# Substitutions in a nanobody modelled against RimM

The target was the PRC barrel domain of ribosome maturation factor RimM from Natranaerobius thermophilus.

Target sequence: EEDEYYFDQITGLSVVTVEDEFLGTVTNIYQTGSNDVYEVSKEQDDKPILIPALYEVVKKIDLDEQIMIVDLPEGL

Starting nanobody, numbered sequentially along the chain: QLQLVESGGGLVQAGGSMRLSCAASGTFSFLSMGWHRQAPGKQRELVAHIILGLILYDDSVKGRFTISRDNTKNTVYLQMNSLKVEDTAVYYCAANLLSNPGRYYWGQGTQVTVSS

Predicted complex (target, then binder):
Amino acid sequence: EEDEYYFDQITGLSVVTVEDEFLGTVTNIYQTGSNDVYEVSKEQDDKPILIPALYEVVKKIDLDEQIMIVDLPEGL
Amino acid sequence: QLQLVESGGGLVQAGGSMRLSCAASGTFSFLSMGWHRQAPGKQRELVAHIILGLILYDDSVKGRFTISRDNTKNTVYLQMNSLKVEDTAVYYCAANLLSNPGRYYWGQGTQVTVSS
Repeated sequence: EEDEYYFDQITGLSVVTVEDEFLGTVTNIYQTGSNDVYEVSKEQDDKPILIPALYEVVKKIDLDEQIMIVDLPEGL
Repeated sequence: QLQLVESGGGLVQAGGSMRLSCAASGTFSFLSMGWHRQAPGKQRELVAHIILGLILYDDSVKGRFTISRDNTKNTVYLQMNSLKVEDTAVYYCAANLLSNPGRYYWGQGTQVTVSS
């Protein structure tokens, strides 16, 4: 029930890869049985990117700076 | 306006070392600062950078290059050891500001030439 982060803390964060590539902002969060999935897009019409909330993927969430840093494996 | 000024490039023999510096003008809060390079006929590629305290190196330079930052001088450095001819490129300082994630600022570049 009580997660480390609330939806409104994560929604709106700017998402950048460890290679400094801007992916967009978090527009929605889907809860699954194993991990949350963050929906990230640059514009409302863009096809969103789905980012699993896994330790090896989400490297840093900085709420003060409103940034999420992710490391995407090459197959995604 | 943010300006990035690289220094330290030049000619070096293979196996040698070189240190690049990049100074940022003005007072800014950085999302990232780091180094990219572009060899002739190739696309510009990331070499190393620091992004919110996380350090990333390209696999081809791990163990040979070290990135560091001097927050008091708003300067980022790239120490390049065990240089190879394949490291020959124009090295660009790059930065991204916290105020505008997704907008990248580039220096003019400094040539590094590694001779055998």

All binding outcomes came from predicted interfaces and, like the structures, were computed rather than measured.

1. The first candidate carried L54F in CDR2, where Leu54 rested against target Ile69. Relative to the parent (the best design so far, here the starting one), the substitution lowered predicted affinity. No reliable pose emerged, but the rigid aromatic ring may have been hard to accommodate.

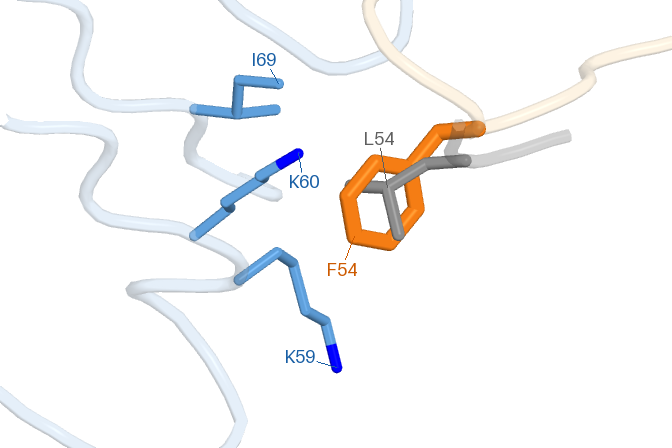
L54F near target Lys59, Lys60 and Ile69, with the old side chain gray, the new one orange and target residues blue. These views use one predicted model apiece and draw its polar contacts as dashes; the description keeps to bonds found in a majority of the models.

2. L31N and L54S replaced CDR1 Leu31, which touched target Val16 and Ile67, and Leu54, which touched target Ile69. This candidate was predicted to bind worse than the parent. It could not be placed confidently, and the likely cost of losing nonpolar contact could not be assigned to either substitution.

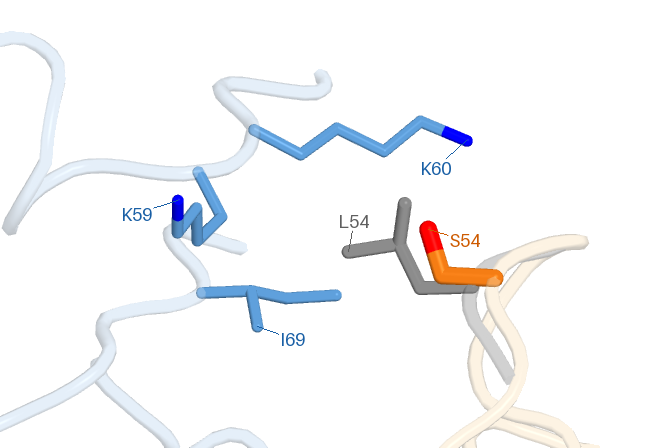
L54S, overlaid on the parent's pose, near target Lys59, Lys60 and Ile69.

3. P101W altered a CDR3 proline lying against target Ser14. The result was a loss of predicted affinity. The pose was uncertain; tryptophan may have crowded the site, or the loop may have needed proline's rigidity.

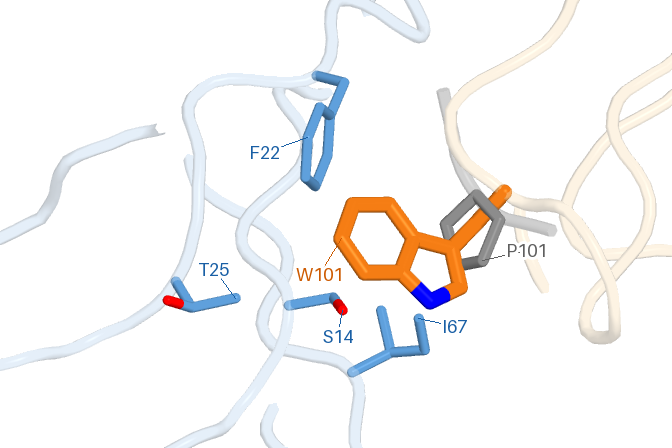
P101W, overlaid on the parent's pose, near target Ser14, Phe22, Thr25 and Ile67.

4. L52Q was paired with L98K. CDR2 Leu52 contacted target Lys60, Ile67 and Ile69, its backbone hydrogen-bonding to that lysine, while CDR3 Leu98 met target Glu65 and Ile67. Together the substitutions reduced computed affinity below the parent's. No dependable pose resulted, although polar groups plausibly suited the target's isoleucines poorly.

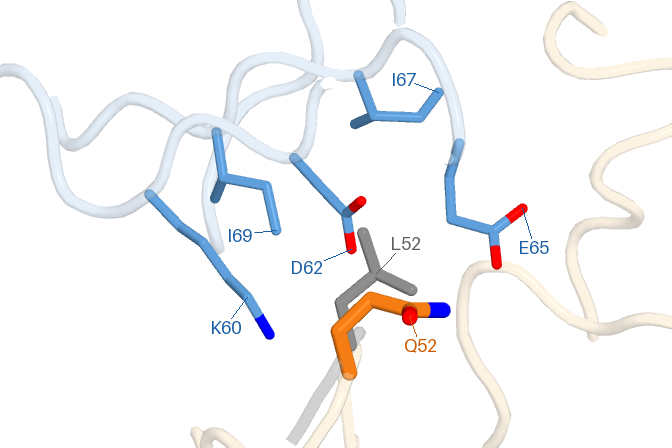
L52Q, overlaid on the parent's pose, near target Lys60, Ile67 and Ile69.

5. H49K replaced a CDR2 histidine that hydrogen-bonded to the backbone of target Val18 and touched target Glu19 and Asp20. The candidate was predicted to bind better and became the parent. Lys49 kept the hydrogen bond and formed a salt bridge with target Asp20, a likely source of the gain. Among other shifts, binder Gly102 gained a backbone-to-backbone hydrogen bond with that aspartate, while binder Asn96 lost its bond to it.

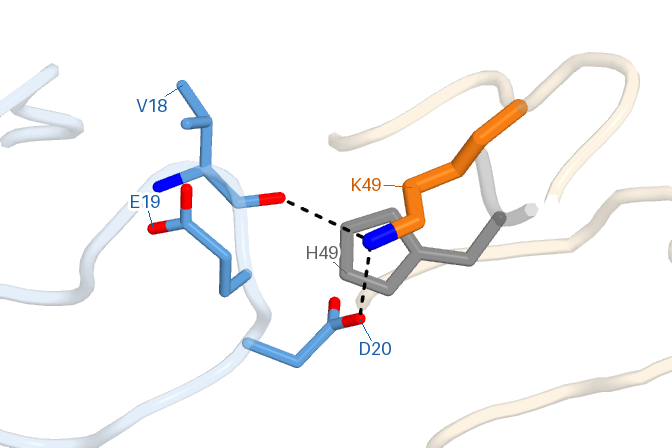
H49K beside target Val18, Glu19 and Asp20.

6. S32Y and L52W enlarged CDR1 Ser32, which hydrogen-bonded to target Asp20, and Leu52, which lay on target Ile67 and Ile69. A large loss of predicted affinity followed. Crowding at either site was plausible, but there was no trustworthy pose to show it.

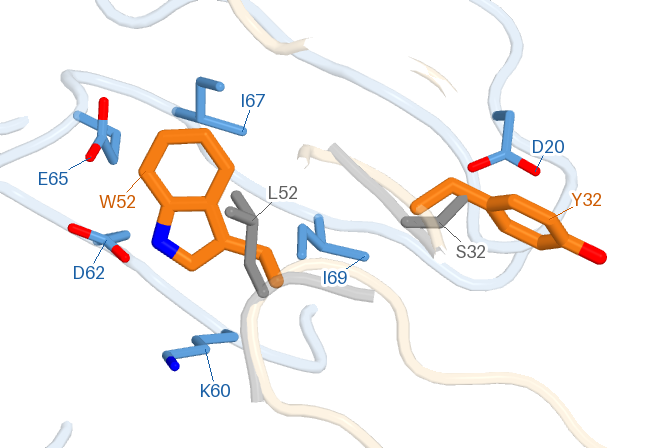
S32Y and L52W, overlaid on the parent's pose, near target Asp20, Lys60, Ile67 and Ile69.

7. N96S and L98I changed CDR3, where Asn96 touched target Asp20 and Leu98 touched target Glu65. The pair raised predicted affinity over the parent and was carried forward. Ser96 hydrogen-bonded to target Asp20, Ile98 added target Ile67 to its contacts, and binder Pro101 reached target Val16. Either the hydrogen bond or the added nonpolar packing could have helped, as neither substitution was tried alone.

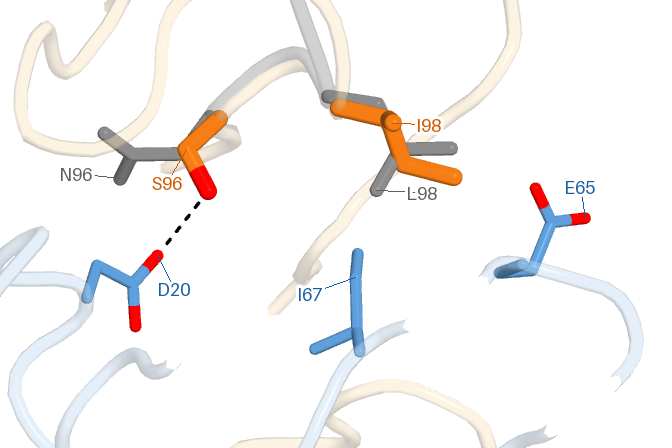
N96S and L98I with target Asp20, Glu65 and Ile67.

8. I51L exchanged a CDR2 isoleucine resting on target Ile69 for its isomer. The candidate was predicted to bind about as well as the parent, which was retained. Leu51 additionally reached target Val18, while binder Leu54 lost contact with target Lys59, perhaps an even trade.

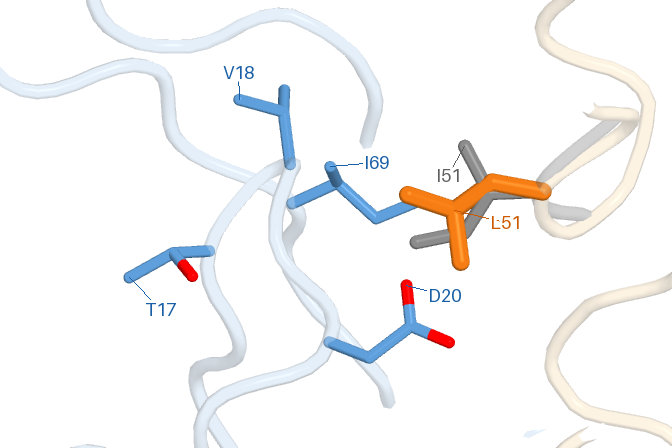
I51L among target Thr17, Val18, Asp20 and Ile69.

9. L56I altered a CDR2 leucine that lay against target Val18. Predicted affinity was roughly level, and the parent stayed. Ile56 made the same contact, suggesting that either branched shape served here.

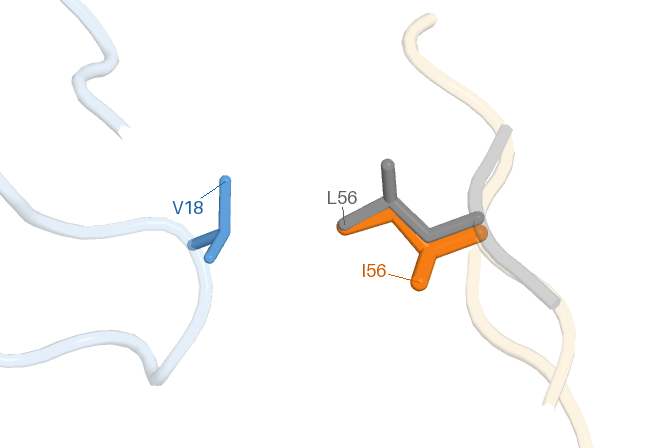
L56I beside target Val18.

10. I51M put a flexible side chain where Ile51 touched target Ile69. It left computed affinity near the parent's and was not kept. Met51 spread across target Val16, Val18, Asp20 and Ile69, but the wider contact brought no evident benefit.

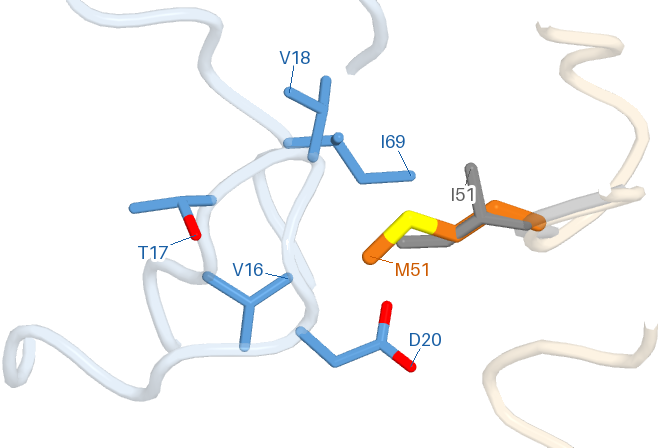
I51M among target Val16, Val18, Asp20 and Ile69.

11. L31N, now alone, replaced the leucine contacting target Val16 and Asp20. The candidate was predicted to bind far worse than the parent. Its placement was unresolved, but a polar amide was probably a poor substitute for leucine against the target's valine.

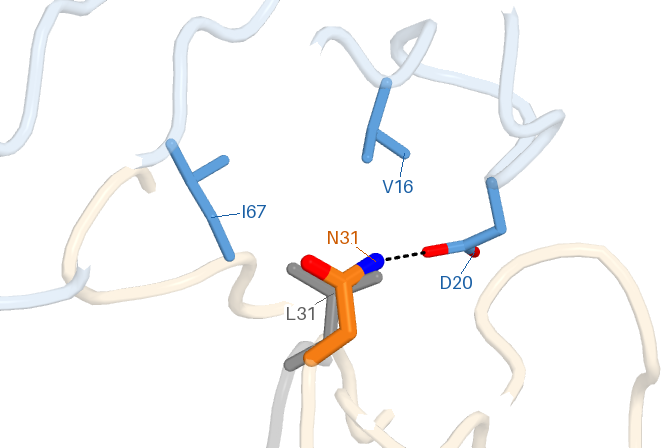
L31N near target Val16, Asp20 and Ile67.

12. L31K and L56Y changed Leu31, on target Val16 and Asp20, and Leu56, on target Val18. The outcome was a large predicted loss. Lys31 formed a salt bridge with target Asp20, Tyr56 lay on target Glu19 instead, and binder Lys49 lost its hydrogen bond to target Val18. Charge beside target Val16 and Ile67, or displacement by the tyrosine, may have outweighed the new ion pair.

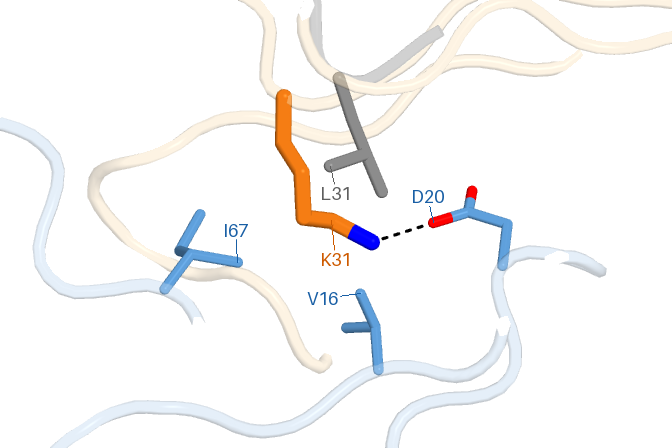
L31K near target Val16, Asp20 and Ile67.

13. L52H replaced the leucine lying against target Asp62, Ile67 and Ile69. Compared with the parent, it sharply lowered modelled affinity. His52 kept the backbone bond to target Lys60, hydrogen-bonded to target Asp62 and reached target Glu65. These additions apparently did not compensate for setting a polar ring on the isoleucines.

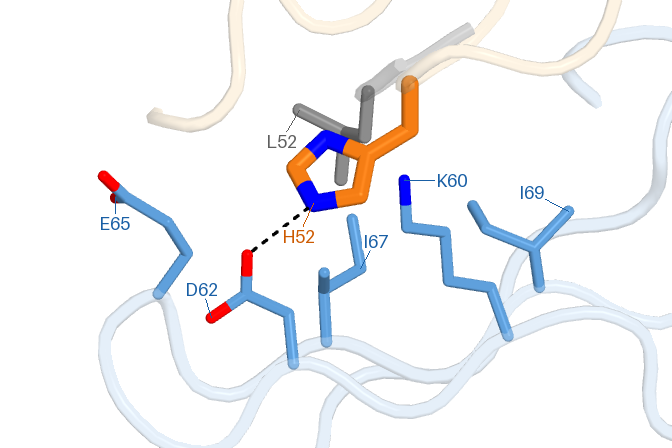
L52H among target Lys60, Asp62, Glu65, Ile67 and Ile69.

14. K49H restored histidine where Lys49 bonded to the backbone of target Val18 and paired with target Asp20. The candidate was predicted to bind better and became the parent. His49 kept the hydrogen bond, gave up the salt bridge and touched target Glu19, while binder Ile51, Leu54 and Leu56 gained contacts with target Asp20, Ile69 and Glu19, respectively. The preference seen in candidate 5 had thus reversed, possibly because binder Ser96 now engaged the aspartate and made lysine's charge less useful.

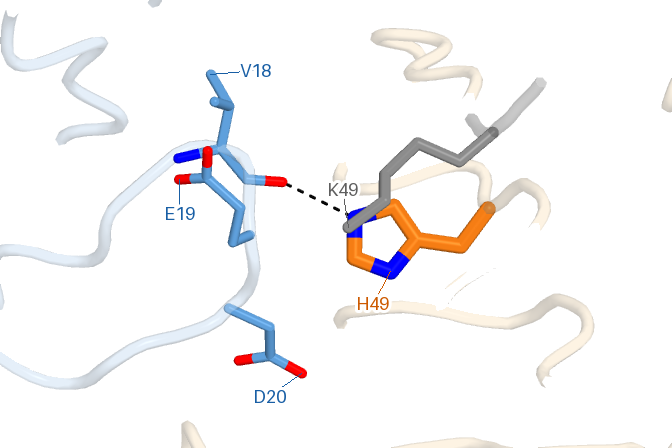
K49H beside target Val18, Glu19 and Asp20.

15. L54D introduced a negative charge where Leu54 touched target Ile69. Predicted affinity was about equal, so the parent remained. Asp54 formed a salt bridge with target Lys60, which may have offset the lost nonpolar contact.

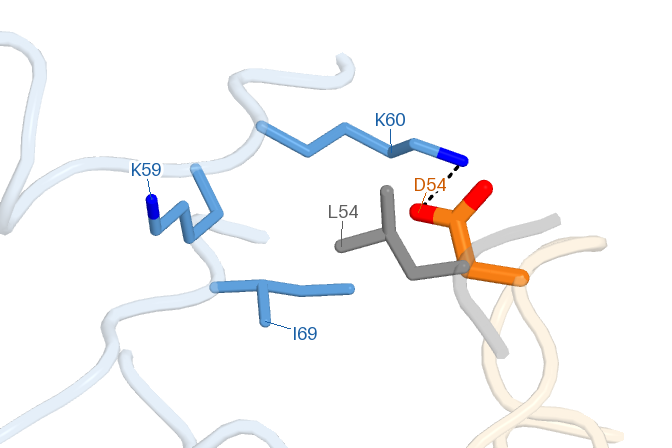
L54D near target Lys59, Lys60 and Ile69.

16. L56N and G102Y altered Leu56, on target Val18 and Glu19, and CDR3 Gly102, whose backbone hydrogen-bonded to target Asp20. They took predicted affinity far below the parent's. Without a credible pose, lost packing at position 56 could not be distinguished from possible loop strain at position 102.

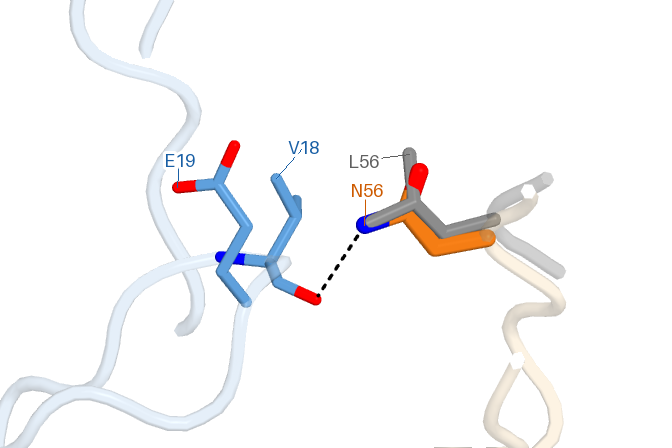
L56N beside target Val18 and Glu19.

17. L52W, this time alone, replaced the leucine contacting target Lys60, Ile67 and Ile69. The candidate was predicted to bind worse than the parent. Trp52 added contact with target Glu65 and a hydrogen bond to target Asp62, but lost the backbone bond to target Lys60, suggesting that its bulk displaced the loop.

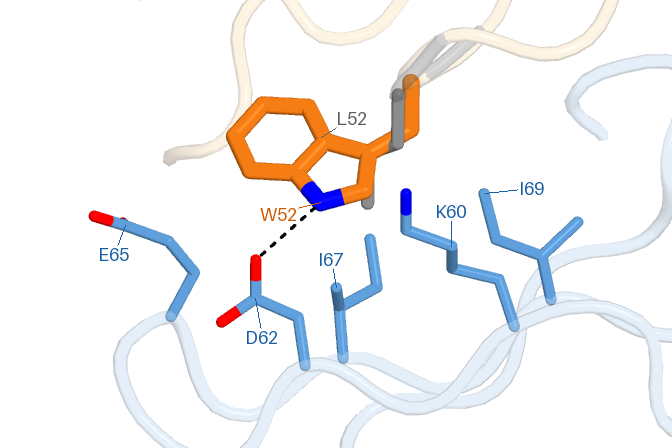
L52W among target Lys60, Asp62, Glu65, Ile67 and Ile69.

18. L31Y placed an aromatic ring where Leu31 met target Val16 and Ile67. Predicted affinity fell steeply. Tyr31 kept both contacts and hydrogen-bonded to target Asp20, so the contacts did not explain the loss; a poorer steric fit was one possibility.

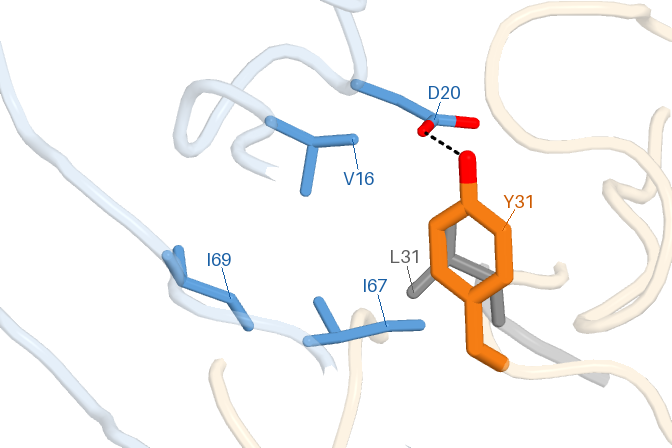
L31Y near target Val16, Asp20, Ile67 and Ile69.

Candidate 14 was the best design overall, differing from the start only by N96S and L98I. It was predicted to bind far better than the start, and its interface was modelled with moderate confidence.

Final sequence: QLQLVESGGGLVQAGGSMRLSCAASGTFSFLSMGWHRQAPGKQRELVAHIILGLILYDDSVKGRFTISRDNTKNTVYLQMNSLKVEDTAVYYCAASLISNPGRYYWGQGTQVTVSS

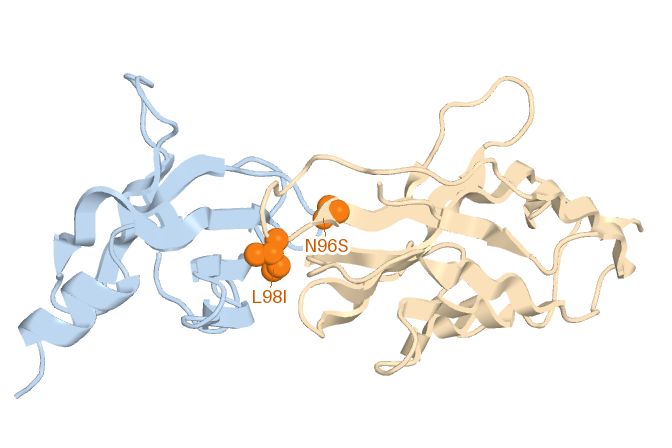
The final complex, with the target pale blue, the binder pale orange and the side chains changed by N96S and L98I as orange spheres.

The predictions favored a binder that covered the target's strand residues Val16, Ile67 and Ile69 with medium-sized aliphatic side chains, above all leucines at binder positions 31 and 52. At the target's acidic loop they favored hydrogen bonds, to Asp20 from binder Ser32, Ser96 and the Gly102 backbone, and to the loop's backbone from binder His49 and Tyr104. Binder Ser96 and Ile98 were favored as a pair, and with them histidine was preferred to lysine at position 49.

Binder position 51 tolerated leucine or methionine, position 56 isoleucine, and position 54 aspartate but not phenylalanine. The predictions disfavored tryptophan at position 101 and polar or aromatic replacements at positions 31 and 52, even those that added a hydrogen bond.